# Side-chain swaps in a nanobody against a PA14 domain-containing protein

The target is a PA14 domain-containing protein from Peronosporaceae.

Target sequence: MRSTFLSALAVAALSLDCVSAHGYISDPAASFLDTSKKTSYVKTITADVNAAFQGQNWGWGGEAAVAAFTATFPNTGYASLRAMLDQQVSDCGNTRTDVSPVDVAGKTSMKWQNDDEHVGFVASHHGPCEIWLDDIMVGHQSDCVAAYGSGYPASVNVDFSQCKHSCTLRFYWLALHEPNWQIYKQCVPLTNKATRTLRLA

Starting nanobody, numbered sequentially along the chain: EVQLVESGGGLVKPGGSLRLSCAASGFTISSNFNFWFRQAPGKEREFVSAITAGGSTLYADSVKGRFTISRDNAKNSLYLQMNSLRAEDTAVYYCVTVTTTGLREFSYWGQGTLVTVSS

Backbone model:
């Protein structure tokens, strides 16, 4: 029989390439359950998740997959990328919300980065992203690689005034570079001391 | 009412050229993300080309160098110039526009125009 441990080595090599996944929220700084996996996607899905995506070639990857996704997504019946992705990942993945909230007073952006590769959004991982503060969508892009680039870090504009006193930031990114689409979901508990205007009477 | 109406399809020999047109009404084509898709009989629908509101263009690898997407904002129309046509380009071609109102997106598809490439 063939090298049965070529499969073990190949699994390890594929796992290393898969676990050197493609970024994390560095500001406002996320906290992680497993810091060795802070850049990892939390789940993969395929076009089978919704009938609107079926009957379409997804093997092209890149900007072509983004174009197909963008043209097709409104036919899915989901109100948002978050609505679709929360059905797949109901929690905050590898990020924690049971930690001290991060103060966003004076901040105007979220930072996304991969330290080992020294990039923001890795250039091959075209796909949509969304940013939510509690139930308010504060950002959406059809292609976050195109919108924010691979500079280190990527700077994603966010209006944090929508966070009144405290909220949870949720970031979603669906990478479409291959037919096994990668879900990135990260959450950060926030406080916004700039919106505190009331005193106790 | 949003409408997209394709025209310019037909029968053409290999190596020939066609220009597809897509007339838009009910919205401004230059403000939106515009696409051409195609579907051959018995095959999955596939992406062909796109042009953004800002004018950036994108092509499937199978058509790069042969097809050119463009629009005429004064005529509110999208075009696909197809050169060096091959039998595998035979398909129904669809014009597609994605519009955004607030943060919601809406996708509109034309009825399609048939392109047949054969001797």
């Amino acid at each position: 029989m063939r090298s049965t441990f070529l499969s073990a080595l190949a699994v390890a090599a594929l796992s290393l390439d898969c676990v050197s996944a493609h970024g994390y929220i560095s500001d406002p700084a996320a906290s992680f359950l497993d810091t060795s996996k802070k850049t990892s996607y939390v789940k993969t899905i395929t076009a089978d998740v919704n009938a609107a995506f079926q009957g379409q070639n997804w093997g092209w990857g890149g900007e072509a997959a983004v174009a197909a996704f963008t043209a097709t997504f409104p036919n899915t019946g989901y109100a948002s990328l978050r609505a679709m992705l929360d059905q797949q990942v109901s929690d905050c993945g590898n990020t924690r919300t049971d930690v001290s909230p991060v103060d966003v007073a004076g901040k105007t952006s979220m930072k996304w980065q991969n330290d080992d590769e020294h990039v923001g959004f890795v250039a091959s991982h075209h796909g949509p992203c969304e940013i939510w503060l509690d139930d308010i969508m504060v950002g959406h892009q059809s292609d976050c690689v195109a919108a924010y680039g691979s500079g280190y870090p990527a700077s994603v504009n966010v209006d944090f005034s929508q966070c009144k006193h405290s909220c949870t930031l949720r970031f979603y990114w669906l990478a479409l570079h291959e037919p096994n689409w990668q879900i990135y979901k990260q959450c950060v508990p926030l406080t916004n001391k700039a919106t505190r205007t009331l005193r106790l009477a | 009412e949003v409408q997209l109406v394709e025209s310019g399809g037909g029968l053409v020999k290999p190596g020939g050229s066609l220009r597809l047109s897509c007339a838009a009404s009910g919205f401004t084509i230059s403000s939106n993300f515009n696409f051409w898709f195609r579907q051959a009989p018995g095959k999955e629908r596939e992406f062909v080309s796109a042009i953004t509101a800002g004018g950036s263009t994108l092509y499937a690898d199978s058509v790069k160098g042969r097809f050119t997407i463009s629009r005429d904002n004064a005529k509110n129309s999208l075009y696909l110039q197809m050169n060096s046509l091959r039998a595998e380009d035979t398909a129904v071609y669809y014009c597609v526009t994605v519009t955004t109102t607030g943060l919601r997106e809406f996708s509109y598809w034309g009825q399609g125009t048939l392109v047949t490439v054969s001797s």

All structures and outcomes here are model predictions, and none has been checked by experiment.

## Variant 1: serine 107 to isoleucine

Swapping serine 107 to isoleucine in the binder's CDR3 gives a large predicted loss. Ser107 hydrogen-bonds to the backbone of target Ala71 and rests against target Pro74. Isoleucine is bulkier and has no hydroxyl, either of which could matter, but this variant cannot be placed reliably on the target.

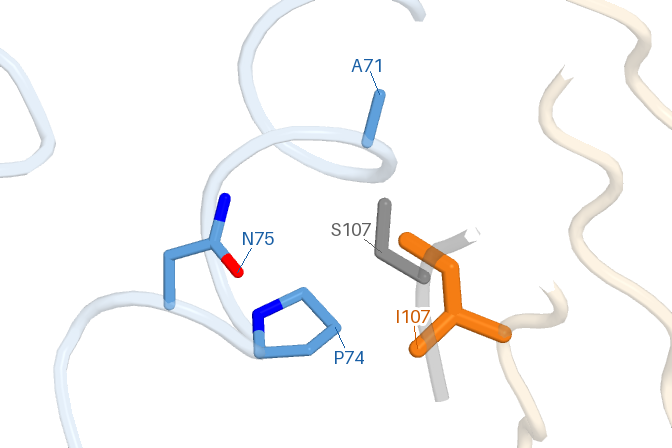
Serine 107 to isoleucine, with the old side chain in gray, the new one in orange and target Ala71, Pro74 and Asn75 in blue. Each close-up shows one of several predicted models, with close polar atoms joined by dashes; only those that persist from model to model count as bonds in the text.

## Variant 2: serine 107 to threonine

Changing serine 107 to threonine is expected to hurt greatly. Threonine retains a hydroxyl that could reach target Ala71, yet no dependable complex emerges. A hydroxyl alone seems insufficient, and serine's small size may count too.

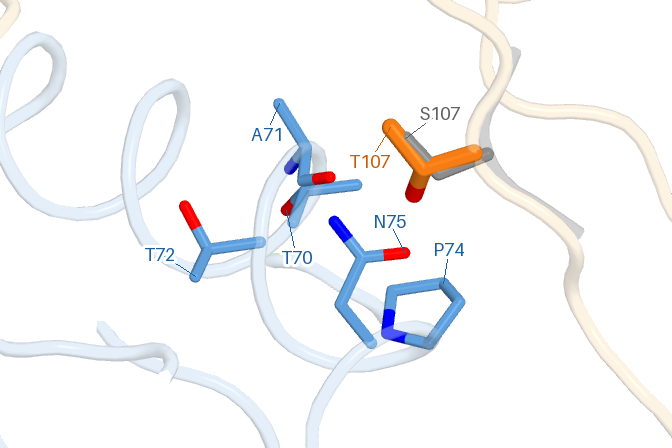
Serine 107 to threonine, overlaid on the earlier pose near target Ala71, Pro74 and Asn75.

## Variant 3: valine 96 to methionine

With valine 96 changed to methionine in CDR3, the design ranks far lower. Val96 only grazes target Ala71. The longer methionine may be hard to accommodate, although the modelled complex is too uncertain to show its contacts.

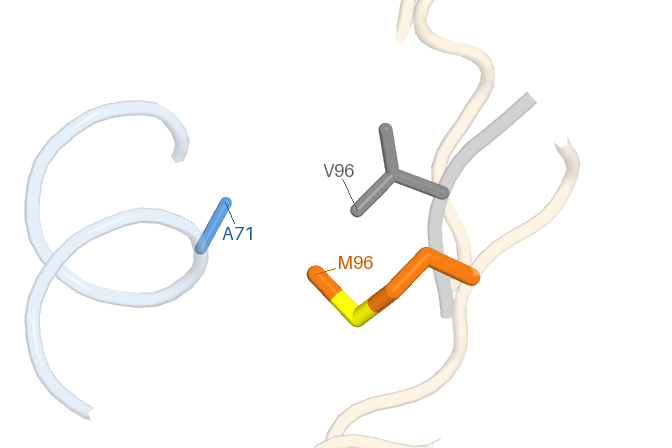
Valine 96 to methionine, beside target Ala71.

## Variant 4: phenylalanine 33 to tyrosine

Swapping phenylalanine 33 to tyrosine in CDR1 gives a predicted gain, and this becomes the working design. Phe33 lies against target Thr70, whereas Tyr33 has no consistent partner in this model. Elsewhere, binder Phe37 gains packing and binder Arg45 a backbone hydrogen bond, both with target Gln56, while binder Glu105 loses its hydrogen bond to target His140. The added hydroxyl may act indirectly, by changing how the framework sits.

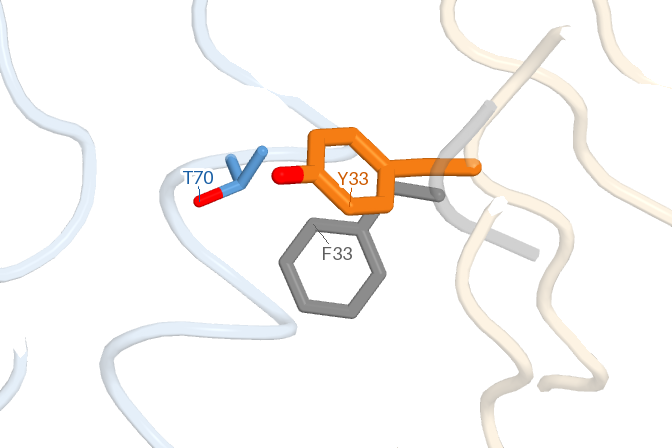
Phenylalanine 33 to tyrosine, beside target Thr70.

## Variant 5: leucine 103 to tyrosine

For leucine 103 to tyrosine in CDR3, the predicted effect is strongly negative. Leu103 has no lasting target contact in the working design, while the tyrosine ring reaches target Met137, Val138, Gly139 and His140, and binder Arg104 meets target Ala79. However, binder Phe37 and Arg45 let go of target Gln56. The new loop contacts appear to come at the expense of more valuable framework ones.

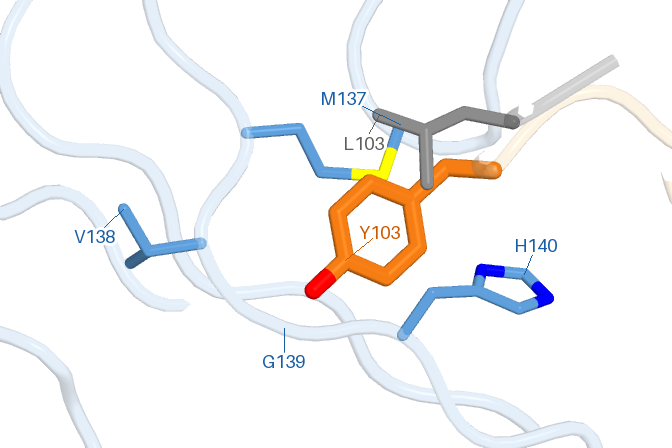
Leucine 103 to tyrosine, with target Met137, Val138, Gly139 and His140.

## Variant 6: leucine 58 to valine

Shortening leucine 58 to valine in CDR2 is expected to hurt. Both side chains touch target Glu63, but with valine the framework loses Phe37 packing and the Arg45 backbone bond at target Gln56, as well as Glu44 packing at target Asn57. Leucine's longer reach may help hold the binder at a suitable angle.

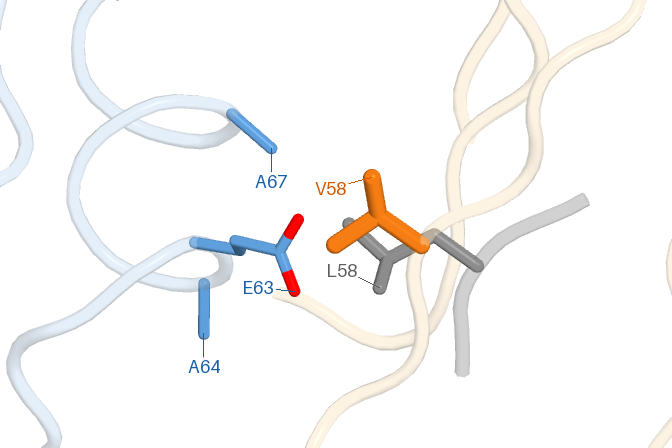
Leucine 58 to valine, near target Glu63, Ala64 and Ala67.

## Variant 7: serine 107 to threonine

Serine 107 to threonine, now alongside Tyr33, ranks far below the working design. Serine's contacts with target Ala71 and Pro74 give way to an uncertain placement of the whole binder, so Tyr33 does not make the extra methyl group acceptable.

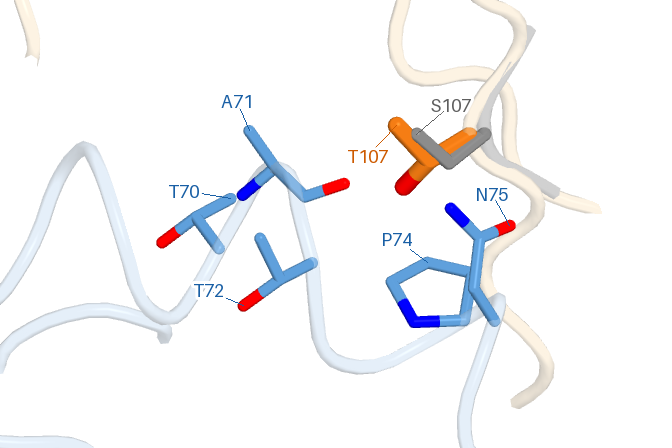
Serine 107 to threonine, superimposed on the earlier pose beside target Thr70, Ala71 and Pro74.

## Variant 8: phenylalanine 35 to tryptophan

Enlarging phenylalanine 35 to tryptophan in CDR1 brings a large predicted loss. Phe35 covers Ala67, Thr70 and Ala71 on a target helix. Trp35 keeps Thr70 and Ala71 but leaves Ala67, suggesting that a phenyl ring fits this patch of small side chains better than the broader indole.

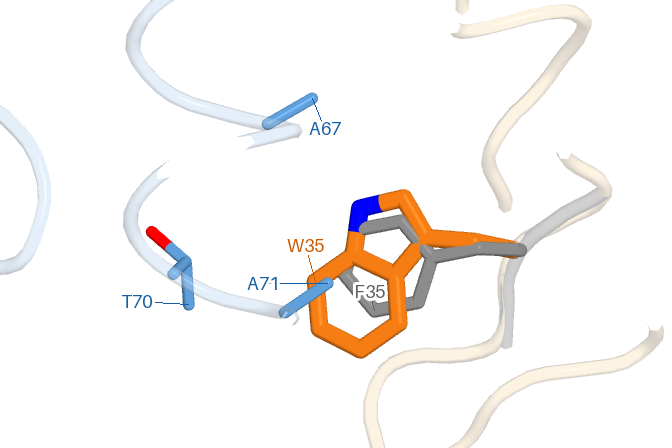
Phenylalanine 35 to tryptophan, with target Ala67, Thr70 and Ala71.

## Variant 9: leucine 103 to aspartate

Changing leucine 103 to aspartate is expected to hurt considerably. Neither residue engages the target consistently, yet binder Phe37, Glu44 and Arg45 lose interactions with target Gln56 and Asn57. Since tyrosine also disturbs this region, leucine may support a CDR3 shape compatible with the framework contacts.

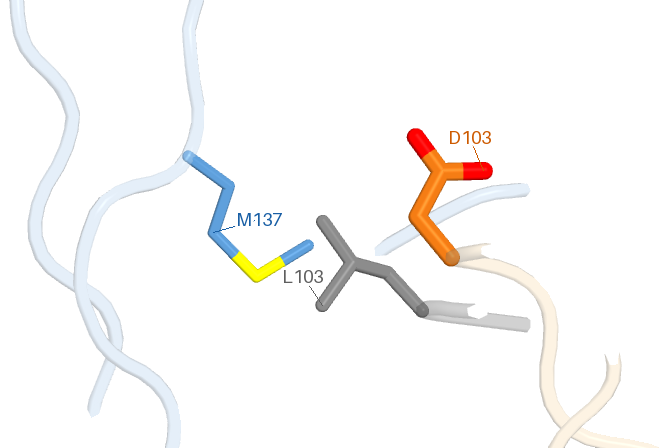
Leucine 103 to aspartate, near target Met137.

## Variant 10: phenylalanine 106 to methionine

The swap of phenylalanine 106 to methionine in CDR3 has a strongly negative predicted effect. Both residues merely brush target Pro74, but with methionine, binder Phe37 and Arg45 lose their hold on target Gln56. The rigid ring may brace the binder in a way that a flexible chain cannot.

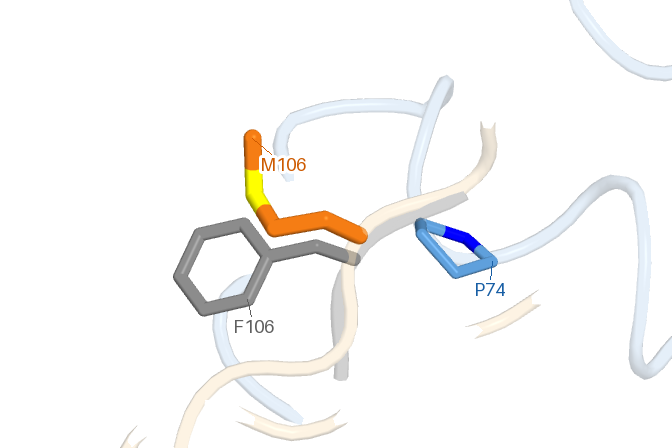
Phenylalanine 106 to methionine, beside target Pro74.

## Variant 11: glutamate 105 to valine

Changing glutamate 105 to valine in CDR3 produces a large predicted loss. Glu105 sits against target Pro74, while the valine variant has no trustworthy docked arrangement. A branched, nonpolar residue may suit this loop position poorly.

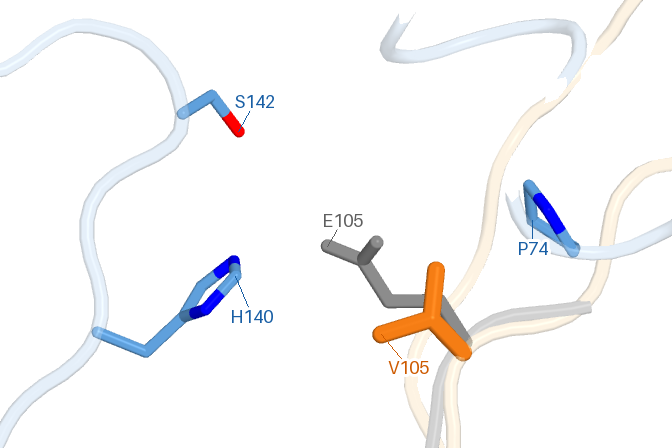
Glutamate 105 to valine, with target Pro74, His140 and Ser142.

## Variant 12: threonine 52 to arginine

With threonine 52 changed to arginine in CDR2, the variant ranks higher, and Arg52 joins Tyr33 in the working design. Arginine adds length and positive charge, but neither residue has a persistent target partner. The contacts do not explain this gain.

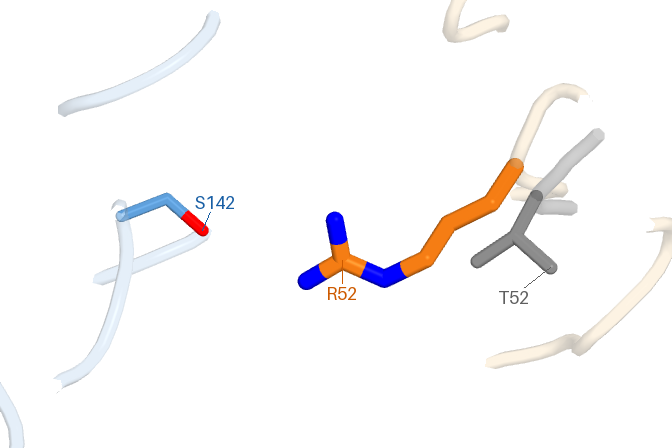
Threonine 52 to arginine, shown with target Ser142.

## Variant 13: serine 107 to tyrosine

Swapping serine 107 to tyrosine is expected to hurt severely. No reliable complex is modelled once a large ring replaces the serine that bonds to the backbone of target Ala71. Limited room at this spot is a plausible cause.

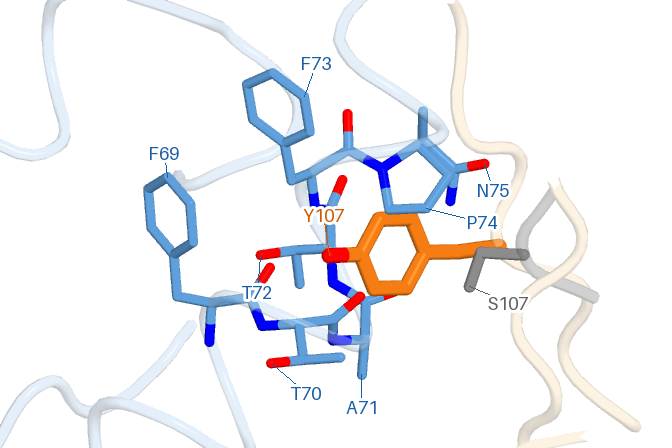
Serine 107 to tyrosine, overlaid on the earlier pose along target Phe69 to Asn75.

## Variant 14: serine 107 to threonine

Serine 107 to threonine, with both Tyr33 and Arg52 present, gives a large predicted loss. This time Thr107 keeps serine's contacts and also presses against target Ala71. Binder Val98 and Leu103 reach target Thr70 and Met137, respectively, and binder Glu44 trades packing on target Asn57 for a hydrogen bond to its backbone. Target Gln56, however, loses the Phe37 contact and the Arg45 backbone bond. The extra methyl may nudge the whole binder out of its favored seating.

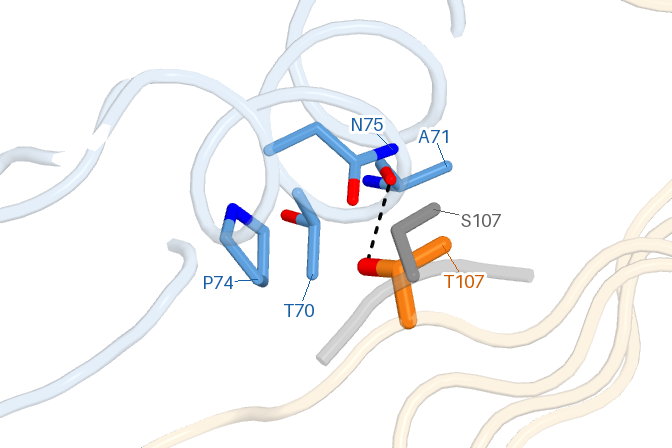
Serine 107 to threonine, among target Thr70, Ala71, Pro74 and Asn75.

## Variant 15: glutamate 105 to asparagine

For glutamate 105 to asparagine, the predicted effect is roughly neutral, and the working design keeps Glu105. Both residues lean on target Pro74. Together with the valine result, this suggests that negative charge is dispensable here, while polarity or shape matters.

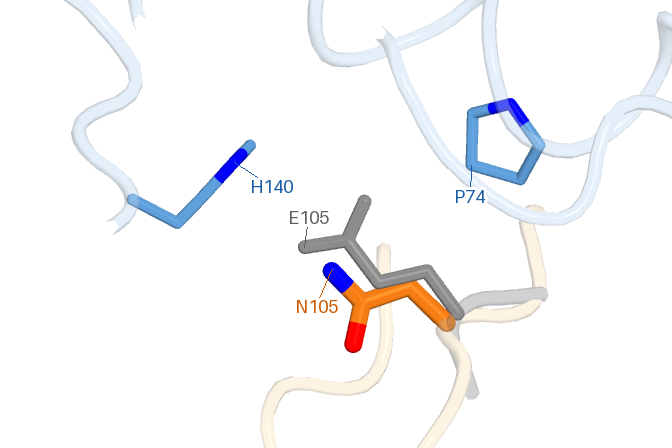
Glutamate 105 to asparagine, near target Pro74 and His140.

## Variant 16: valine 96 to leucine

With valine 96 changed to leucine, the design ranks far lower. Leu96 makes fuller contact with target Ala71 than valine does. Binder Arg52 also forms a salt bridge with target Glu63, and binder Val98 and Leu103 gain packing. In exchange, binder Tyr33, Phe37 and Glu44 lose contact with target Thr70, Gln56 and Asn57, respectively. As with methionine, added length may displace the surrounding interface.

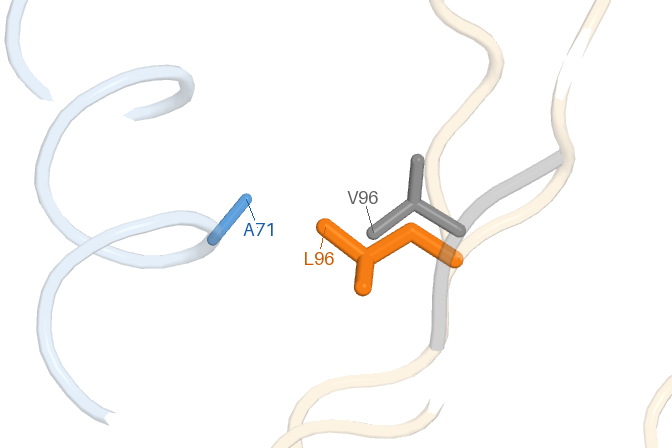
Valine 96 to leucine, beside target Ala71.

## The resulting design

The best design carries phenylalanine 33 to tyrosine and threonine 52 to arginine. It ranks far higher than the start, and its interface is predicted with confidence.

Final sequence: EVQLVESGGGLVKPGGSLRLSCAASGFTISSNYNFWFRQAPGKEREFVSAIRAGGSTLYADSVKGRFTISRDNAKNSLYLQMNSLRAEDTAVYYCVTVTTTGLREFSYWGQGTLVTVSS

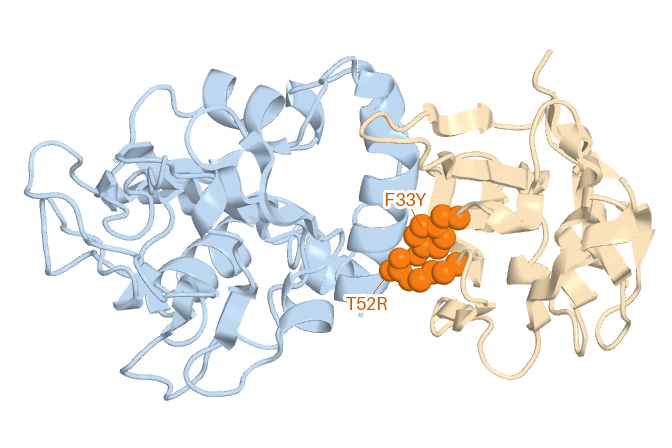
The whole final complex, with the target in pale blue, the binder in pale orange and the changed side chains, Tyr33 and Arg52, as orange spheres.

## What this target wants from a binder

The predictions favor aromatic and aliphatic side chains against the target's alanine-rich helix, whose small residues let rings approach closely. Binder Phe35, Phe37 and Phe47 cover its face from Ala64 to Ala71. Binder Leu58 meets target Glu63, while Val98 and Trp109 meet target Ala71. Tyrosine is preferred over phenylalanine at binder position 33, where it touches target Thr70 in the final model, and arginine over threonine at 52, for reasons that remain unclear.

The models also favor a framework held against the target's Gly55 to Asn57 loop through Arg45 hydrogen bonds and packing by Phe37 and Glu44. Every variant that gives up Gln56 interactions ranks lower, even when it adds contacts elsewhere.

In CDR3, the predicted preference is for a small serine at 107 bonded to the backbone of target Ala71, a compact valine at 96 and a polar residue at 105 beside target Pro74. Leu103 and Phe106 are worth keeping despite having little direct contact. The predictions argue against extra bulk at binder positions 35, 96 and 107, and against valine at 58 or 105.